Side-chain choices in a minibinder against shikimate kinase

A phenylalanine on a loop of bacterial shikimate kinase sits at the heart of this site, surrounded by hydrophobic side chains of a 94-residue minibinder. All structures and binding effects described here come from prediction rather than measurement.

Target: MSSLLQGVNLYLIGMMGVGKTTVGPLLAKHLGYGFLDLDGVIAKATDKSINQLFAEEGEAGFRQIESDVLSQVCAFTKLTIATGGGIVLRRENWGYLHHGLIVWLDVPVELIYRRLAEDTTRPLLQDADLKGKLRSLLEQRTPLYSQADLHITVQEGETPEDIANRIIEVIPNVLKPQASH

Starting binder: MEVEERLDRLRRLGQSPEAKKAAKELAAEIKDLFIKEGPRGLAILKAIDSGDFDINGFQLAAFFERNRDNAAEQLKLFLKTLSIVMEARKKAAQ

Modelled complex:
Amino acid sequence: MSSLLQGVNLYLIGMMGVGKTTVGPLLAKHLGYGFLDLDGVIAKATDKSINQLFAEEGEAGFRQIESDVLSQVCAFTKLTIATGGGIVLRRENWGYLHHGLIVWLDVPVELIYRRLAEDTTRPLLQDADLKGKLRSLLEQRTPLYSQADLHITVQEGETPEDIANRIIEVIPNVLKPQASH
Amino acid sequence: MEVEERLDRLRRLGQSPEAKKAAKELAAEIKDLFIKEGPRGLAILKAIDSGDFDINGFQLAAFFERNRDNAAEQLKLFLKTLSIVMEARKKAAQ
Repeated sequence: MSSLLQGVNLYLIGMMGVGKTTVGPLLAKHLGYGFLDLDGVIAKATDKSINQLFAEEGEAGFRQIESDVLSQVCAFTKLTIATGGGIVLRRENWGYLHHGLIVWLDVPVELIYRRLAEDTTRPLLQDADLKGKLRSLLEQRTPLYSQADLHITVQEGETPEDIANRIIEVIPNVLKPQASH
Repeated sequence: MEVEERLDRLRRLGQSPEAKKAAKELAAEIKDLFIKEGPRGLAILKAIDSGDFDINGFQLAAFFERNRDNAAEQLKLFLKTLSIVMEARKKAAQ
């Protein structure tokens, strides 16, 4: 079990509120890996909240800091890393992500909305039309998220443990060579 | 490139003699920068050279090469990131 990825990192991508920070630690435990929340790493390394970084540096400045931190994290091994929802927007980030297995957690907008309605700390969600913003963001980002190695559509009623187990079970299928035709 | 082939190649490259040589050459090249950070920087150089951090040496060398003109600032950020990674791995060992 702990040798399944043989030290290769696992990256979780997807919209905010999809459960990357609840599923991620469970995946790390299955793999014998450390767990990192990249937004947490950014906040700790800069000694600033994500909200502060957006306010002081703007979105473009935050995205540069995000790329800088990701480029450092990808040099380490044996990590499961939850990433921010916008990690997929910059092409250079894909260069870093491709040094690991990329897993997209795909959750219906309605469920994301319910989860985020209780969390007022995220800077992109202070708009009164939250659900419409989420749908628009997901529509824009789906072509990018679709470039993941694994697409995991979360089903209603699945626990974080169910999701983590399903991901672990399918990893060998992605790692097997395809039969030639 | 298939996923399995991509990841297997990266795995072999990170543990190859070439990657270990690149990490040692990088450590020698940026040694002055780590020394300026004091005893902690020296301890980190020793750990990188010994492989204690589970670091892909090829990726680490590429990172510092990309940031050569900005190495002092990037080193400070790297040392903070390293501390966070070490803490995460410590928790995993519990």

That phenylalanine is target F76, covered by binder helix 5 and a loop, while helix 1 reaches toward target H98 and D149. Each step makes substitutions in the template, the best binder so far.

Step 1. Problem: What does L7Y+F78R do in helices 1 and 5? Solution: Computed binding goes down, and the template stays. Originally, L7 rests against target G100 and L101, and F78 against target Q72 and F76. The variant cannot be placed reliably, so its contacts are unknown and neither substitution can be blamed alone.

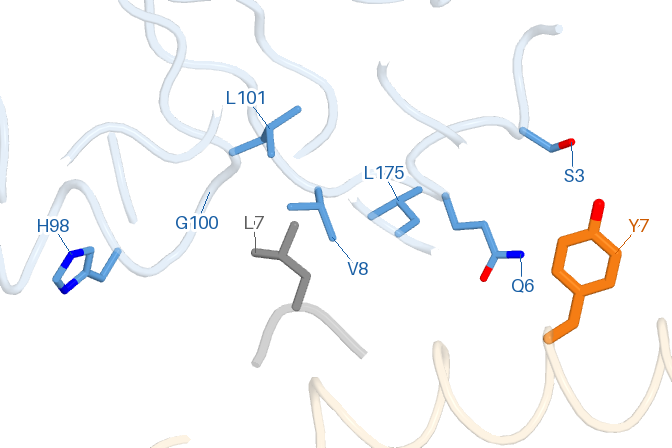
L7Y laid onto the earlier pose, with the old side chain gray, the new one orange, and target residues including G100 and L101 blue. Dashes in these pictures mark polar contacts in a single prediction; the text goes by what most predictions agree on, which may be fewer bonds.

Step 2. Problem: How does L10T+F63Y, in helices 1 and 4, fare? Solution: It is predicted to bind more tightly and becomes the template. T10 touches target H99 as leucine does. Y63 keeps the contact with target Q72, adds a hydrogen bond to it and reaches S71. The new hydroxyl may explain the gain, but the substitutions are not tested separately.

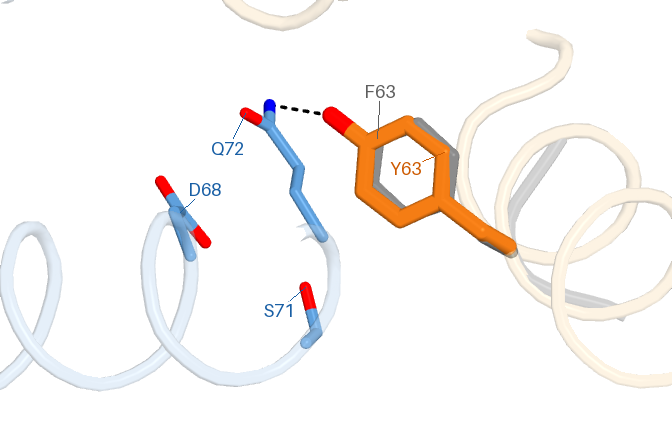
F63Y beside target D68, S71 and Q72.

Step 3. Problem: What happens when D54G removes a loop side chain? Solution: Computed binding is about the same, and the template keeps aspartate. The salt bridge and packing with target K78 disappear, while backbone hydrogen bonds to target T77 survive. The backbone seems to matter more here than the charge.

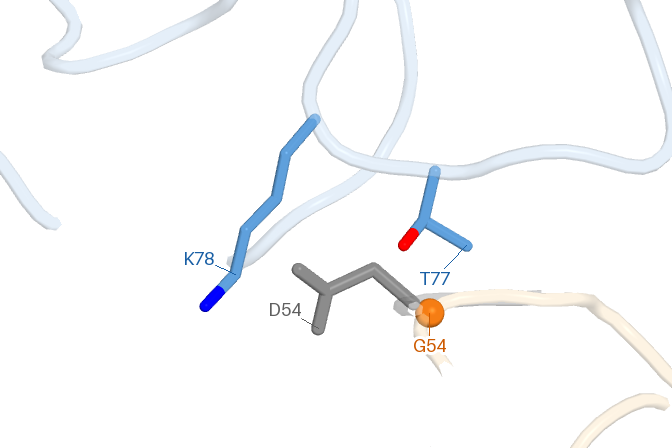
D54G with target T77 and K78.

Step 4. Problem: What follows from F78K in helix 5? Solution: The modelled interaction gets weaker, so phenylalanine stays. Lysine still touches target Q72 but loses F76, and binder Y63 loses its hydrogen bond to Q72. A flexible, charged chain is probably a poor replacement for a ring against an aromatic partner.

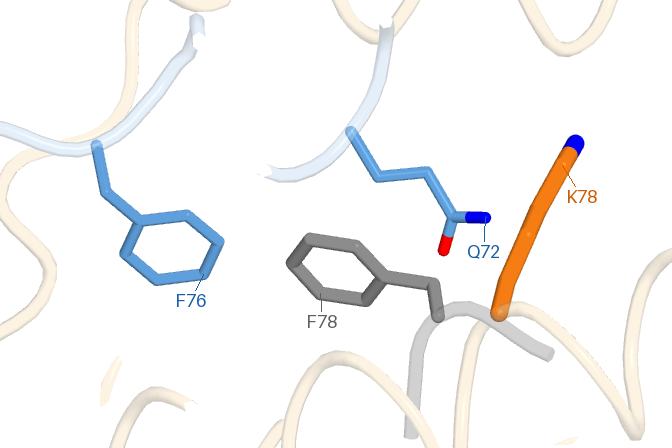
F78K beside target Q72 and F76.

Step 5. Problem: Does R11V in helix 1 make a difference? Solution: Predicted binding hardly changes, and arginine stays. It lies against target Q6 and V8 and hydrogen-bonds to the L5 backbone, whereas valine only grazes Q6 and V8. These contacts apparently contribute little.

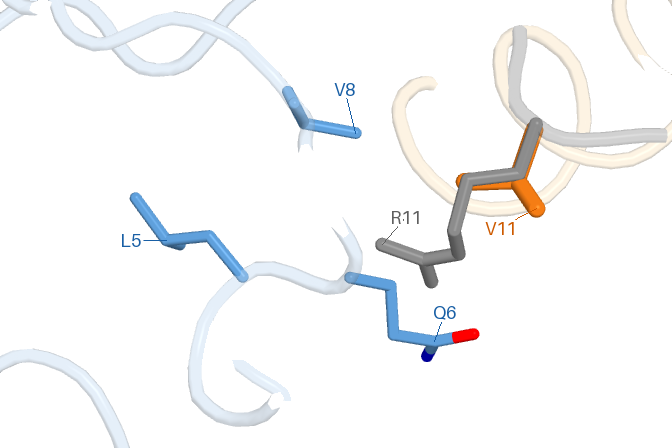
R11V near target L5, Q6 and V8.

Step 6. Problem: What about I44M+R89Q, in helices 3 and 5? Solution: Computed binding goes up, and both are carried forward. Neither residue at position 44 contacts the target consistently, and Q89 keeps arginine's hydrogen bond to the target T77 backbone. Binder A92 now meets target Y33, while binder D54 and Y63 lose some contacts. These changes do not clearly explain the gain.

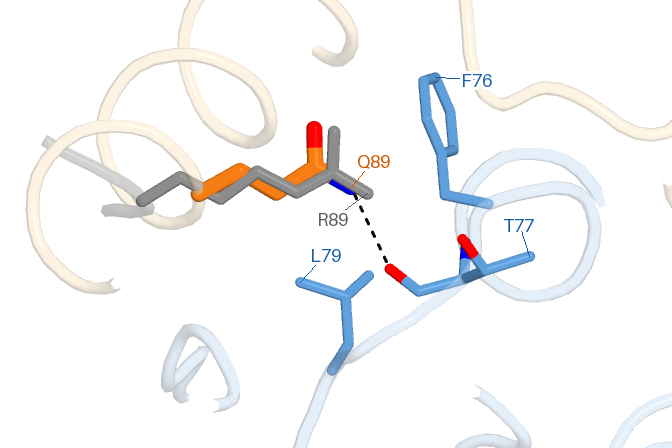
R89Q with target F76, T77 and L79.

Step 7. Problem: How does L82A in helix 5 compare? Solution: The modelled interaction gets stronger, and alanine joins the template. Both side chains touch target F76, so the contacts give no explanation. Perhaps the smaller one lets the helix settle more comfortably against the ring.

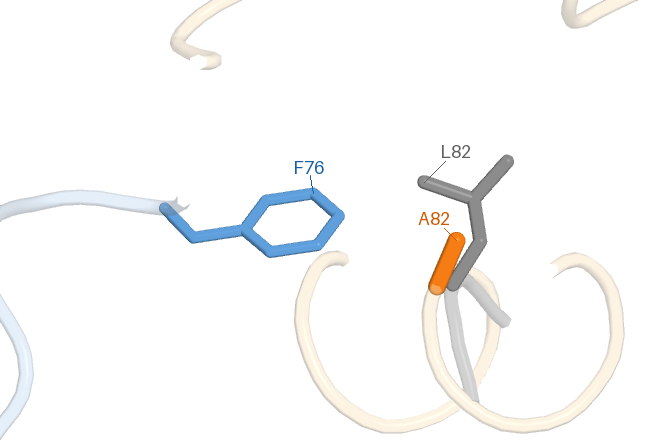
L82A beside target F76.

Step 8. Problem: What does an extra carbon do in V85I, also in helix 5? Solution: Computed binding holds roughly steady, and valine stays. Isoleucine keeps target F76 and L79 and adds V73, but binder L77 loses target Q72 and binder A88 loses target L36. The gain and losses may cancel.

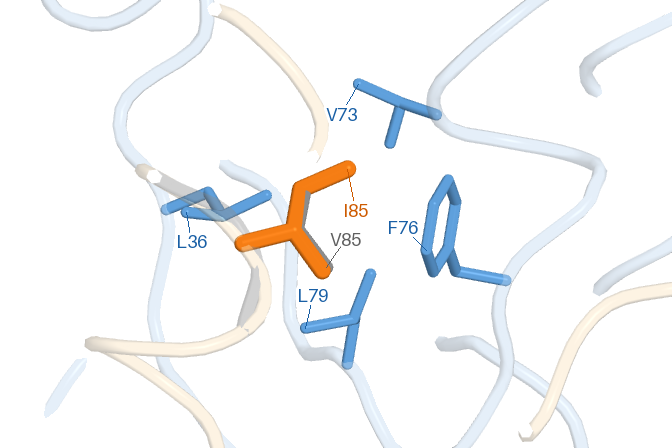
V85I among target L36, V73, F76 and L79.

Step 9. Problem: What if E4D shortens an acid in helix 1? Solution: The modelled interaction is essentially unchanged, so the template keeps glutamate. Either acid rests on target L175, suggesting that both lengths fit, although binder V3 loses touch with target V174.

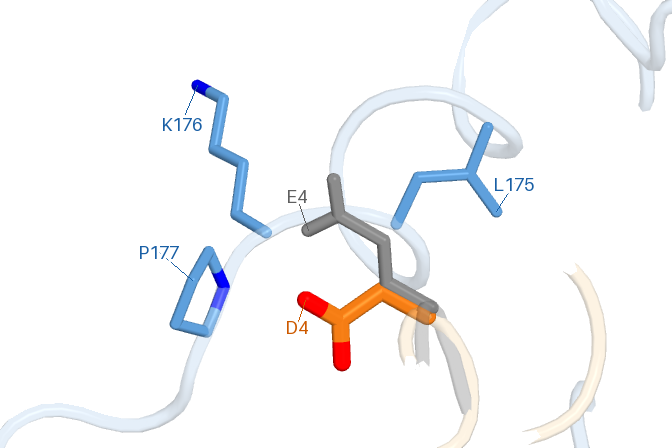
E4D near target L175, K176 and P177.

Step 10. Problem: How does R6K, exchanging positive side chains in helix 1, turn out? Solution: It is predicted to bind more weakly and is dropped. Both residues form a salt bridge with target D149 and hydrogen-bond to the G100 backbone. Arginine also bonds to the backbone of target H98, whereas lysine bonds to that residue differently. Arginine's broad guanidinium group probably serves these partners together better than a single amine.

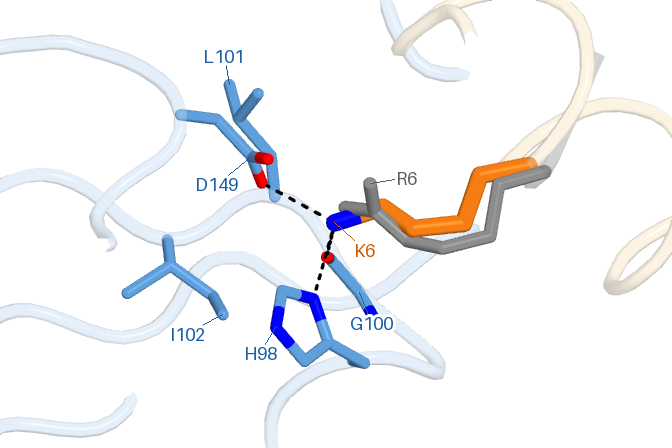
R6K with target residues including H98, G100 and D149.

Step 11. Problem: What comes of D54W+T81L, in the loop and helix 5? Solution: Computed binding goes down sharply, and neither is kept. W54 still hydrogen-bonds to target T77, through their backbones. L81 touches target V69 and Q72 but lacks threonine's hydrogen bond to Q72, and binder L77 loses target A45 and V69. The missing hydroxyl, the added bulk at either position, or both could be responsible.

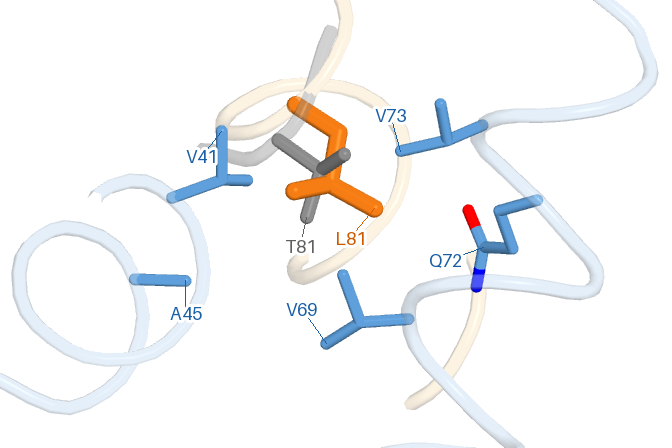
T81L amid target residues including A45, V69 and Q72.

Step 12. Problem: Where does R6P+F78Y, in helices 1 and 5, lead? Solution: The modelled interaction gets much weaker, and the template stands. Proline loses arginine's whole network, while Y78 keeps target Q72 but loses F76. The binder shifts, and its V3 and E4 lose their contacts. Proline may also distort helix 1, though the pair's effects cannot be separated.

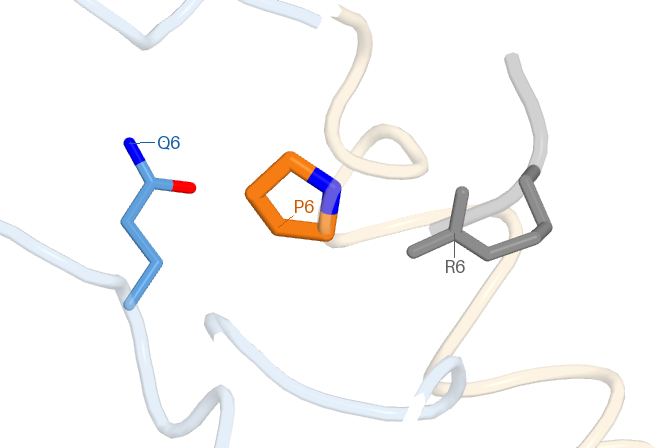
R6P near target Q6, with the old binder laid onto the new pose.

Step 13. Problem: And R6F alone, in helix 1? Solution: It is predicted to bind far more weakly, so arginine remains. The ring lies against target V8, L101 and L175, giving up the hydrogen bonds and the D149 salt bridge, while binder V3 and E4 lose their former partners. Hydrophobic packing apparently cannot replace this polar network.

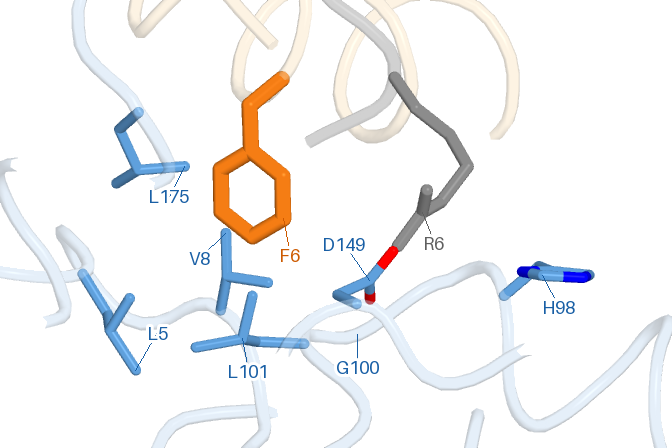
R6F with target residues including V8, L101, D149 and L175.

Step 14. Problem: What is the effect of Q59P in helix 4? Solution: Computed binding goes down, and glutamine stays. It touches target C74, A75 and H99, hydrogen-bonding to H99 and the A75 backbone. Proline retains only packing against A75. It cannot donate hydrogen bonds and may also strain the helix.

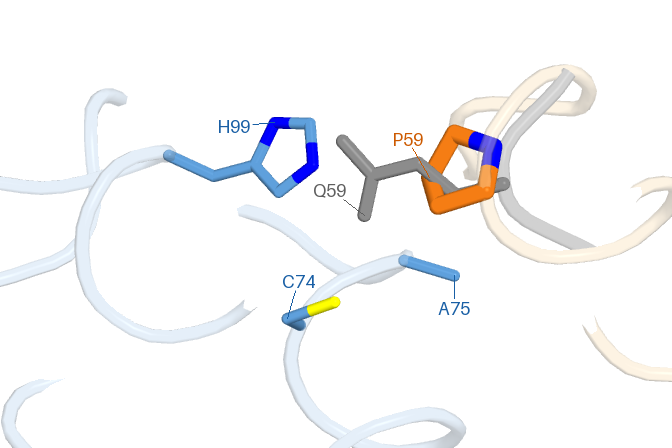
Q59P beside target C74, A75 and H99.

Step 15. Problem: What is the effect of F53P in the loop? Solution: The variant is predicted to bind more tightly and becomes the template. F53 has no lasting target contact, whereas the P53 backbone hydrogen-bonds to target T77. Binder D54 regains backbone bonds to T77 and binder M44 reaches target F76, though some contacts elsewhere lapse. Proline plausibly holds the loop in a shape that suits the target.

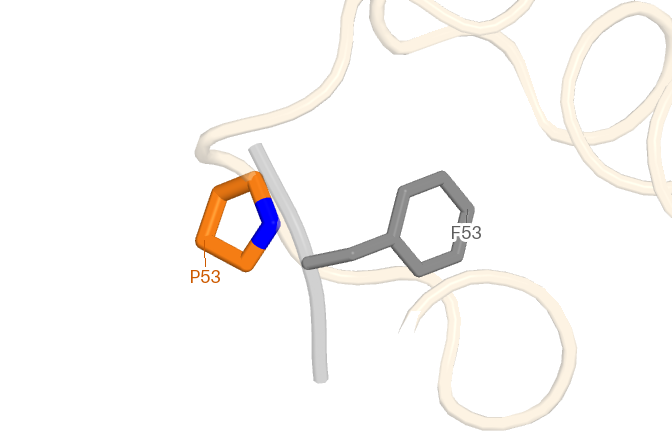
F53P, with the old binder laid onto the new pose and no target residue near enough to draw.

The best design overall carries L10T+I44M+F53P+F63Y+L82A+R89Q. It is predicted to bind far more tightly than the start, with a confidently modelled interface.

Final binder: MEVEERLDRTRRLGQSPEAKKAAKELAAEIKDLFIKEGPRGLAMLKAIDSGDPDINGFQLAAYFERNRDNAAEQLKLFLKTASIVMEAQKKAAQ

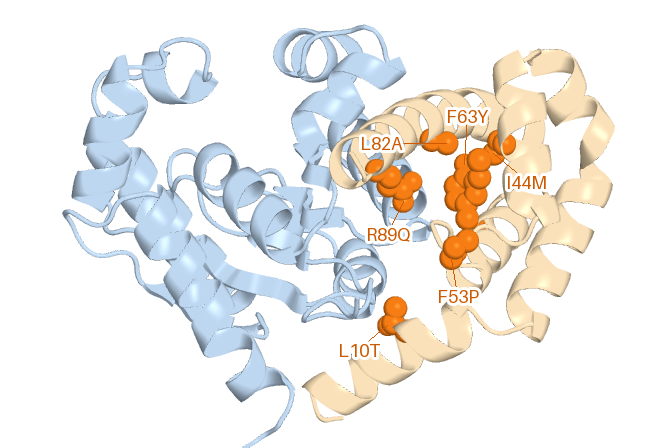
The final complex, with the target pale blue, the binder pale orange, and side chains that differ from the start as orange spheres.

So what does this target want? The predictions favor arginine at binder position 6, linking target D149 to the H98 and G100 backbones, and glutamine at 59, facing target H99. Around target F76 they favor a hydrophobic cover, with phenylalanine at binder position 78 and a small alanine at 82. Proline at binder position 53 suits the loop's backbone pairing with target T77. Binder Y63 and T81 offer hydroxyls to target Q72, although neither is tested alone.

Binder positions 4, 11, 54 and 85 each tolerate a substitution with little predicted effect. The predictions argue against lysine or phenylalanine at 6, lysine at 78 and proline at 59, and against the pairs L7Y+F78R, D54W+T81L and R6P+F78Y.